# Mutating a minibinder against a Xanthobacter nucleotidyltransferase family protein

Target sequence: MIDKIREAVRFWAASQPLVSEVWLFGSRAKGVSRPGSDVDLAIVISASGEGVRLAFWIENADRWKAELSRQLGLDVSVNHLDWSRSVGIVAEAVRKDGQRLYLRAGD

Starting binder, 82 residues: MTRLERIFLVYVATEKLSDEDLEQVRDAAWKIVKGEEAKNEEAIELLKKLLSIYNGGPPKVTDTEIQFIIVMIELVMDKKLQ

The target is a nucleotidyltransferase family protein, or possibly one domain of it, from an unclassified Xanthobacter. The site includes a helical face with hydrophobic L54, W57 and I58 beside acidic E59 and D62, a strand from V78 to H80, and a loop from R85 to G88 leading into I89 and V90.

The binder meets this site mainly through helix 4, helped by R3 and I7 on helix 1 and W30 on helix 2. None of these binders has been made or assayed, so all structures and binding outcomes are predictions. Each candidate is built from and compared with the current lead, initially the starting design.

## 1. R26W and D78I

This pair is far inferior by the score. In the current lead, binder D78 on helix 4 rests against target R85 and hydrogen-bonds to target S86, including its backbone. Binder R26 on helix 2 only grazes target V87 and I89. An isoleucine side chain cannot form those bonds, a plausible cost, but the candidate has no reliable pose to confirm it.

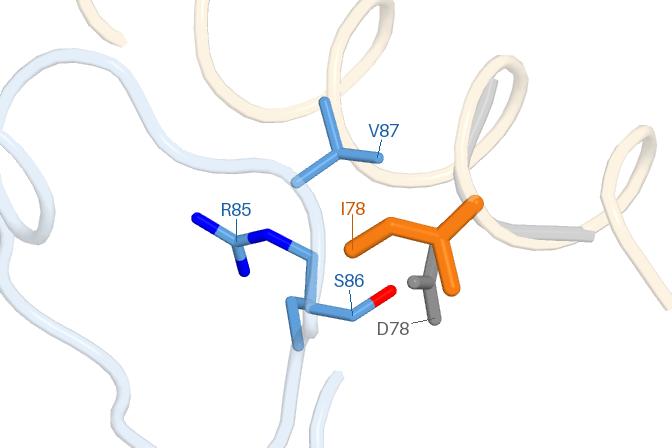
D78I laid onto the earlier pose, with the old side chain gray, the new one orange, and target R85, S86 and V87 blue. In every panel, a dashed line is a polar contact in that particular model; the description keeps to bonds found in a majority of the models.

## 2. T64W and E74Q

By the score, T64W with E74Q is far inferior. On helix 4, binder T64 touches target A61 and hydrogen-bonds to target D62, while binder E74 forms a salt bridge with target R85 and bonds to the target I89 backbone. Tryptophan may crowd the first site, and glutamine removes the charge at the second. The new contacts are uncertain.

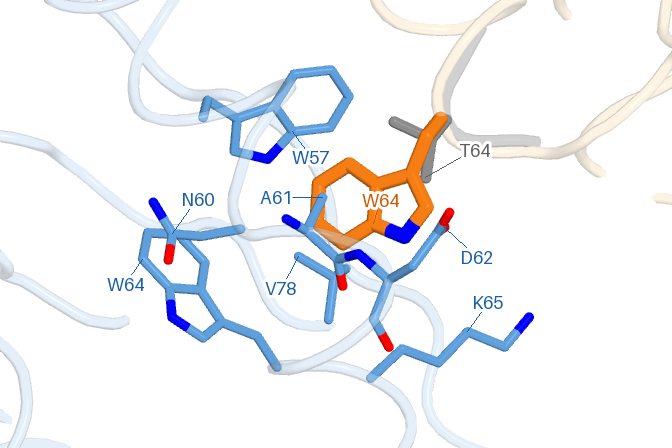
T64W overlaid on the earlier pose near target W57, A61 and D62.

## 3. V33T and I70F

These mutations are inferior by the score. Binder F70 on helix 4 presses against target I89, which isoleucine only brushed, and T33 on helix 2 gives up a faint contact with target N79. Binder I7 and R26 gain packing, but T64 loses target A61, V71 loses target L54, and E74 loses its salt bridge. The losses along helix 4 may outweigh the gains.

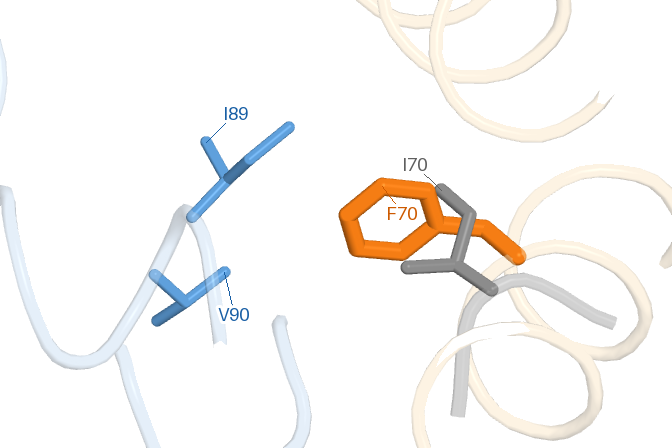
I70F beside target I89 and V90.

## 4. R26F and Y54W

The candidate carrying R26F and Y54W is far inferior by the score. Binder R26 and Y54, on helix 3, are peripheral, the latter just reaching target I58. No dependable pose emerges with the new aromatics, and the slight original contacts do not explain so large a drop.

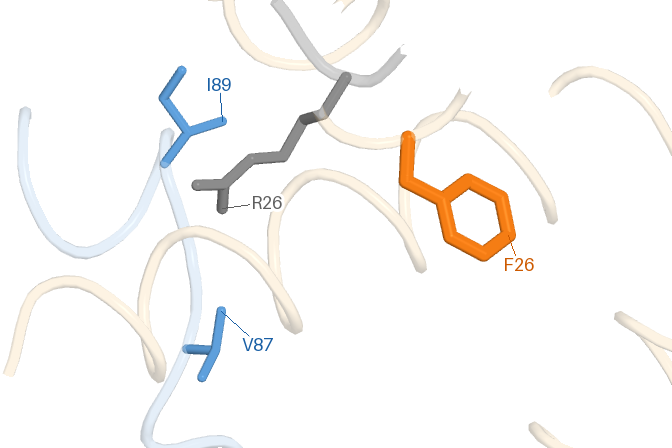
R26F placed on the earlier pose beside target V87 and I89.

## 5. T64M and Q67L

Together, T64M and Q67L are far inferior by the score. Binder Q67 on helix 4 lies against target W57 and N79 and hydrogen-bonds to the target V78 backbone. Neither nonpolar replacement can supply the original side chain's hydrogen bond, which may be why the binder cannot be placed with confidence.

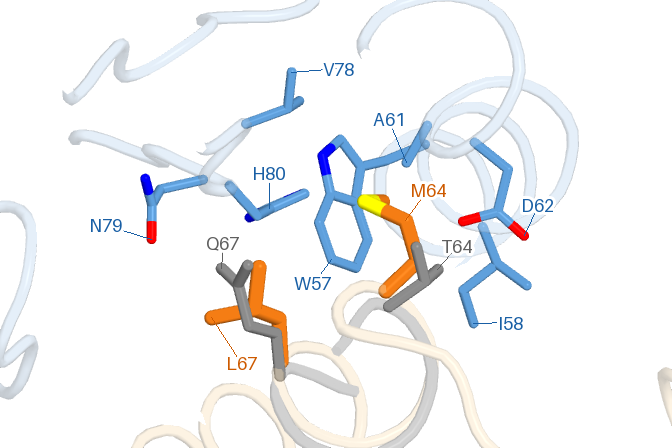
Q67L and T64M superimposed on the earlier pose, with target W57, D62, V78 and N79.

## 6. E74I and D78H

This combination is far inferior by the score. Binder E74 and D78 both engage the target's R85 loop, where carboxylates suit the positive charge and hydrogen-bond donors. Removing both probably undermines that attachment, although there is no trustworthy pose to inspect.

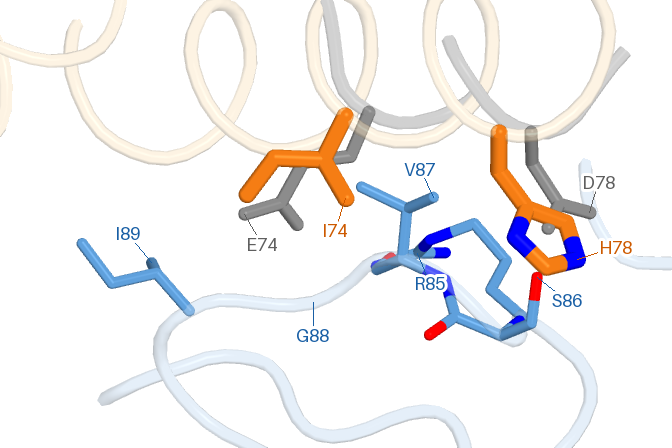
E74I and D78H laid onto the earlier pose along target R85 to I89.

## 7. A13E and L75I

A13E with L75I is superior by the score, and both carry forward into the current lead. Binder position 13 on helix 1 has no stable target contact before or after. Binder I75 on helix 4 sits against target E50 and R85, as leucine did. A subtly better fit or altered surface charge could contribute, but the contacts do not explain the gain, and neither mutation is tested alone.

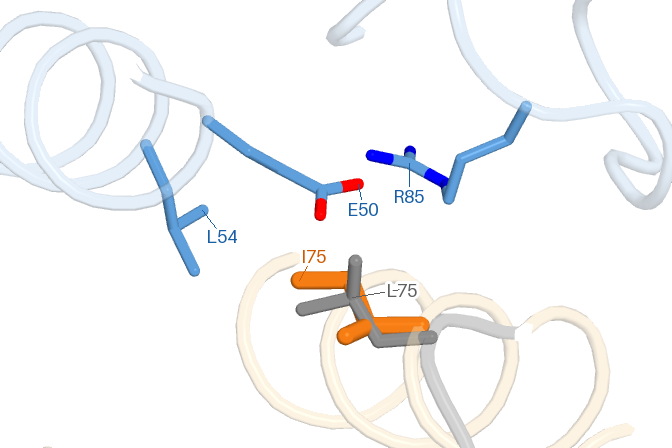
L75I among target E50, L54 and R85.

## 8. W30F and E74F

Against the new lead, W30F plus E74F is far inferior by the score. In that lead, binder W30 covers target I89 and V90, while binder E74 lies along target V87 and G88 and bonds to the target I89 backbone. Phenylalanine offers less surface at 30 and no such bond at 74. Either could matter, and the pose is unresolved.

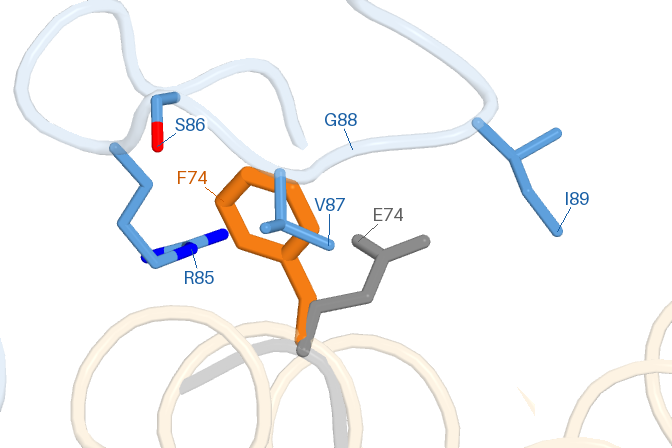
E74F overlaid on the earlier pose near target R85, V87, G88 and I89.

## 9. R3K and E74Q

The R3K and E74Q candidate is far inferior by the score. Binder R3 forms a salt bridge with target E59, and lysine keeps the necessary charge, though no convincing pose shows whether the bridge survives. E74Q recurs from candidate 2, suggesting that an amide substitutes poorly for the carboxylate, without isolating that effect.

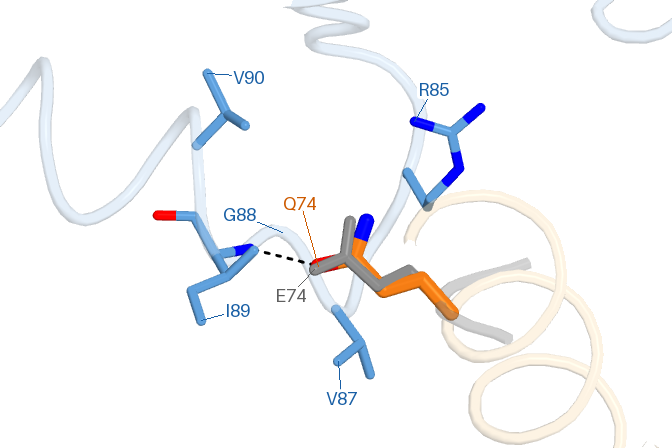
E74Q with target R85, G88 and I89.

## 10. T64A and M72R

By the score, these two mutations are inferior. Binder T64 nestles against target W57, A61 and D62 and hydrogen-bonds to the last; alanine only skims all three. Binder R72 on helix 4 contacts target L54 more fully than methionine did, apparently too little to compensate, and its charge may suit that hydrophobic neighbor poorly.

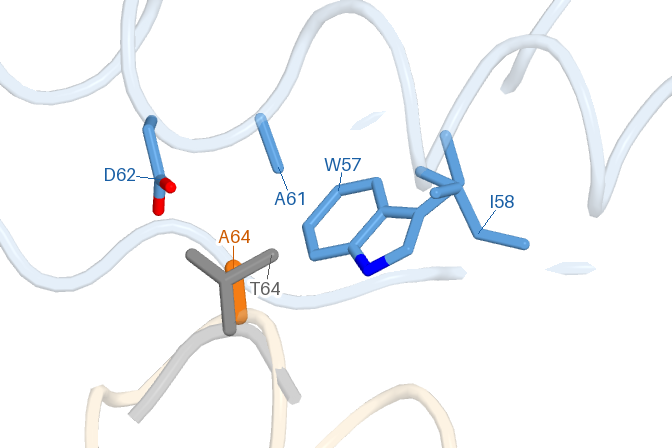
T64A facing target W57, A61 and D62.

## 11. R26N and D78P

Pairing R26N with D78P proves far inferior by the score. In the current lead, binder R26 leans on target I89, and binder D78 bonds to target S86. Asparagine has less reach, while proline cannot reproduce those bonds and may distort helix 4. These remain inferences, since the candidate's placement is uncertain.

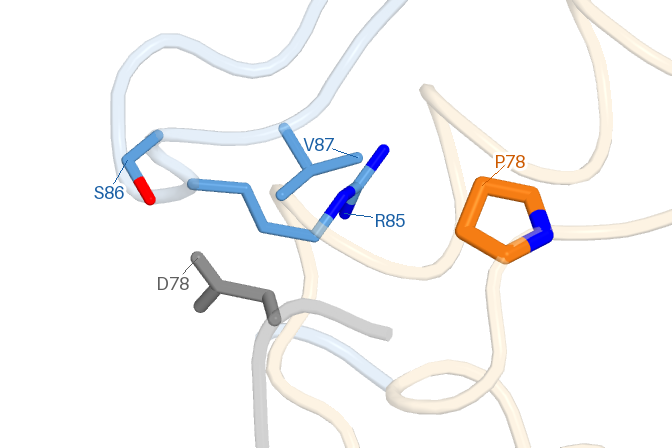
D78P placed on the earlier pose beside target R85, S86 and V87.

## 12. I7R and T62K

This candidate is superior by the score, so I7R and T62K join the current lead. Neither position had a persistent target contact in the preceding lead. Binder R7 now lies against target I58 and forms a salt bridge with target E59, while binder K62, in a loop, forms another with target D62. Complementing this acidic patch probably explains the gain, though each mutation's share is unknown.

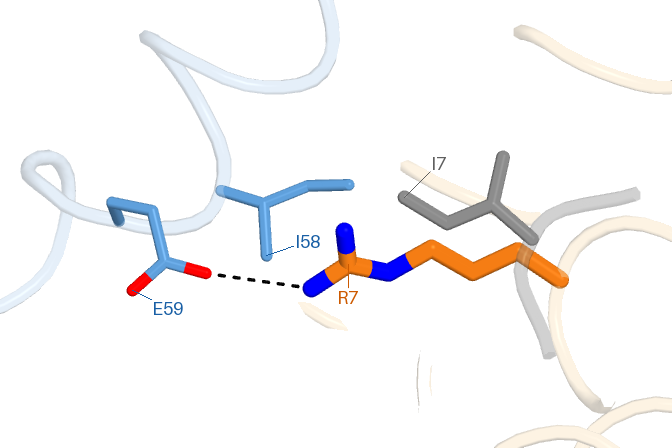
I7R next to target I58 and E59.

## 13. Q24N and E65Q

Q24N with E65Q is far inferior by the score. Binder positions 24 on helix 2 and 65 on helix 4 make no lasting target contact in either form. The bridge from binder R7 to target E59 disappears, which suggests an indirect effect whose cause the contacts do not reveal.

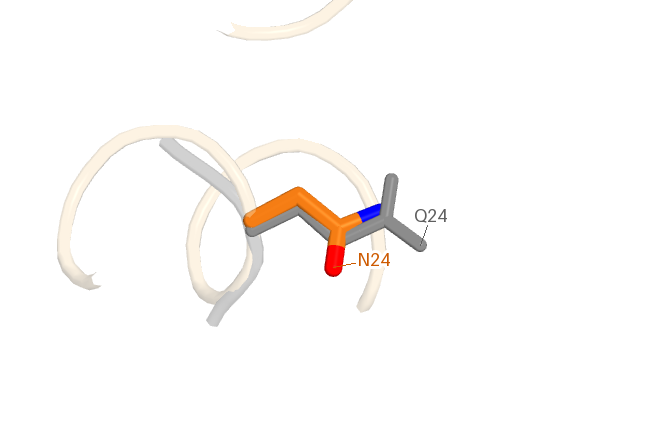
Q24N, with no target residue near enough to draw.

## 14. F68I and D78Y

The result for F68I and D78Y is far inferior by the score. On helix 4, binder I68 keeps target I58 but trades target L54 for W57. Binder Y78 retains only target R85, losing target V87 and the bonds to S86. Binder Q67 also loses its bond to target H80, and binder E74 its salt bridge and target V87 contact, suggesting that the disruption spreads along the helix.

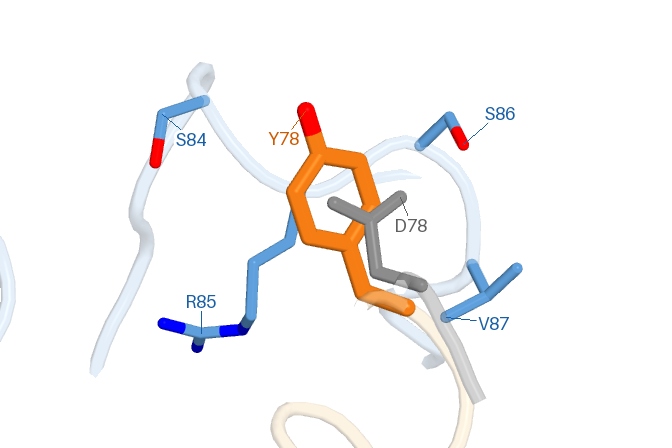
D78Y alongside target S84 to V87.

## 15. F8L and Q67N

By the score, F8L with Q67N is far inferior. Binder F8 on helix 1 has no consistent target contact, whereas binder Q67 hydrogen-bonds to target N79 and the backbones of target V78 and H80. Asparagine may be too short to make all three bonds, and F8L could affect the binder's fold. No reliable pose distinguishes these possibilities.

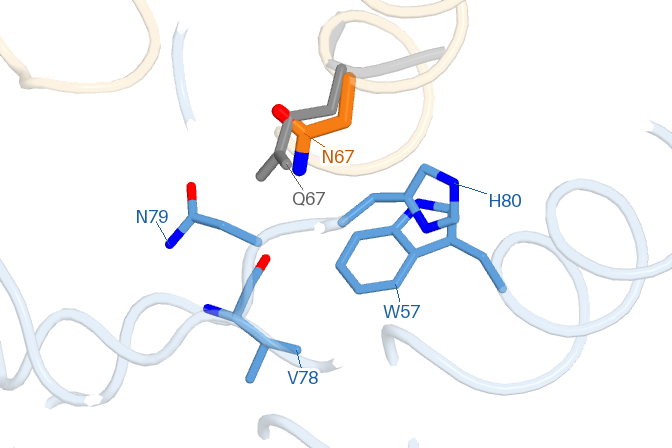
Q67N laid onto the earlier pose near target V78, N79 and H80.

## 16. E65Q and Q67N

These mutations are far inferior by the score. Binder N67 keeps the bonds to target N79 and H80 and touches target W57, but misses the target V78 backbone, consistent with shorter reach. Binder D63 gains a salt bridge with target K65, and binder T64 gains packing against target D62. Binder Q65 makes no stable contact, yet E65Q also appears in candidate 13, so Q67N cannot take sole blame.

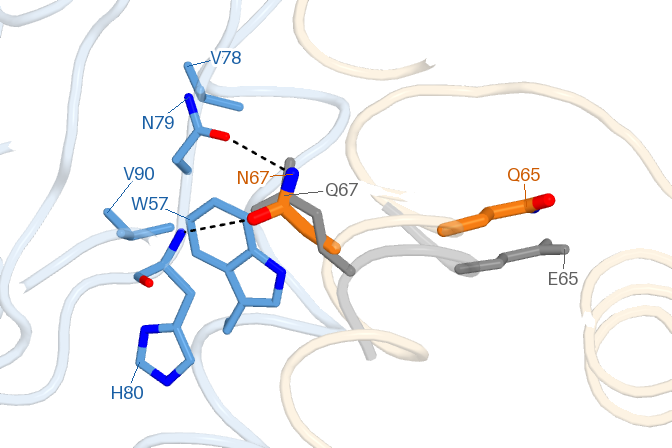
Q67N and E65Q with target W57, V78, N79 and H80.

## The final lead and what the target favors

The best design overall is candidate 12: MTRLERRFLVYVETEKLSDEDLEQVRDAAWKIVKGEEAKNEEAIELLKKLLSIYNGGPPKVKDTEIQFIIVMIEIVMDKKLQ

It carries I7R, A13E, T62K and L75I, is far superior to the start by the score, and has a confidently predicted interface.

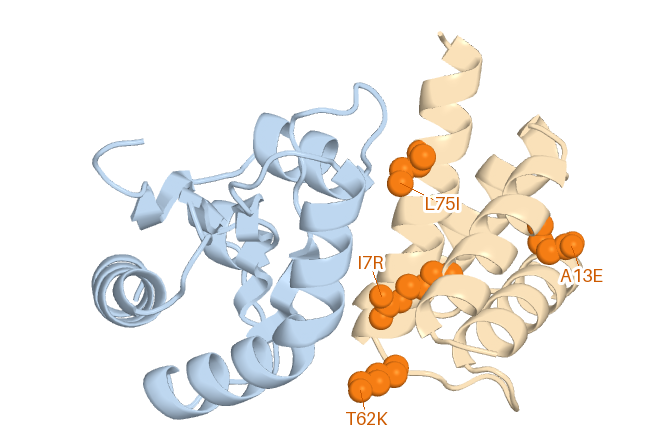
The final complex, with the target pale blue, the binder pale orange, and side chains that differ from the start as orange spheres.

The predictions favor a binder helix with polar anchors: threonine at 64 for target D62, glutamine at 67 for the target strand, and carboxylates at 74 and 78 for the target's R85 loop. Binder F68 and V71 cover the hydrophobic area around target L54, with I75 and M77 extending the packing and W30 covering target F25, I89 and V90. Positive side chains at binder positions 3, 7 and 62 complement target E59 and D62.

The predictions disfavor neutralizing the two carboxylates, shortening Q67, or exchanging polar anchors for hydrophobic side chains. Even conservative mutations outside the interface deserve caution. Because every candidate changes two residues, these preferences at single positions remain inferences.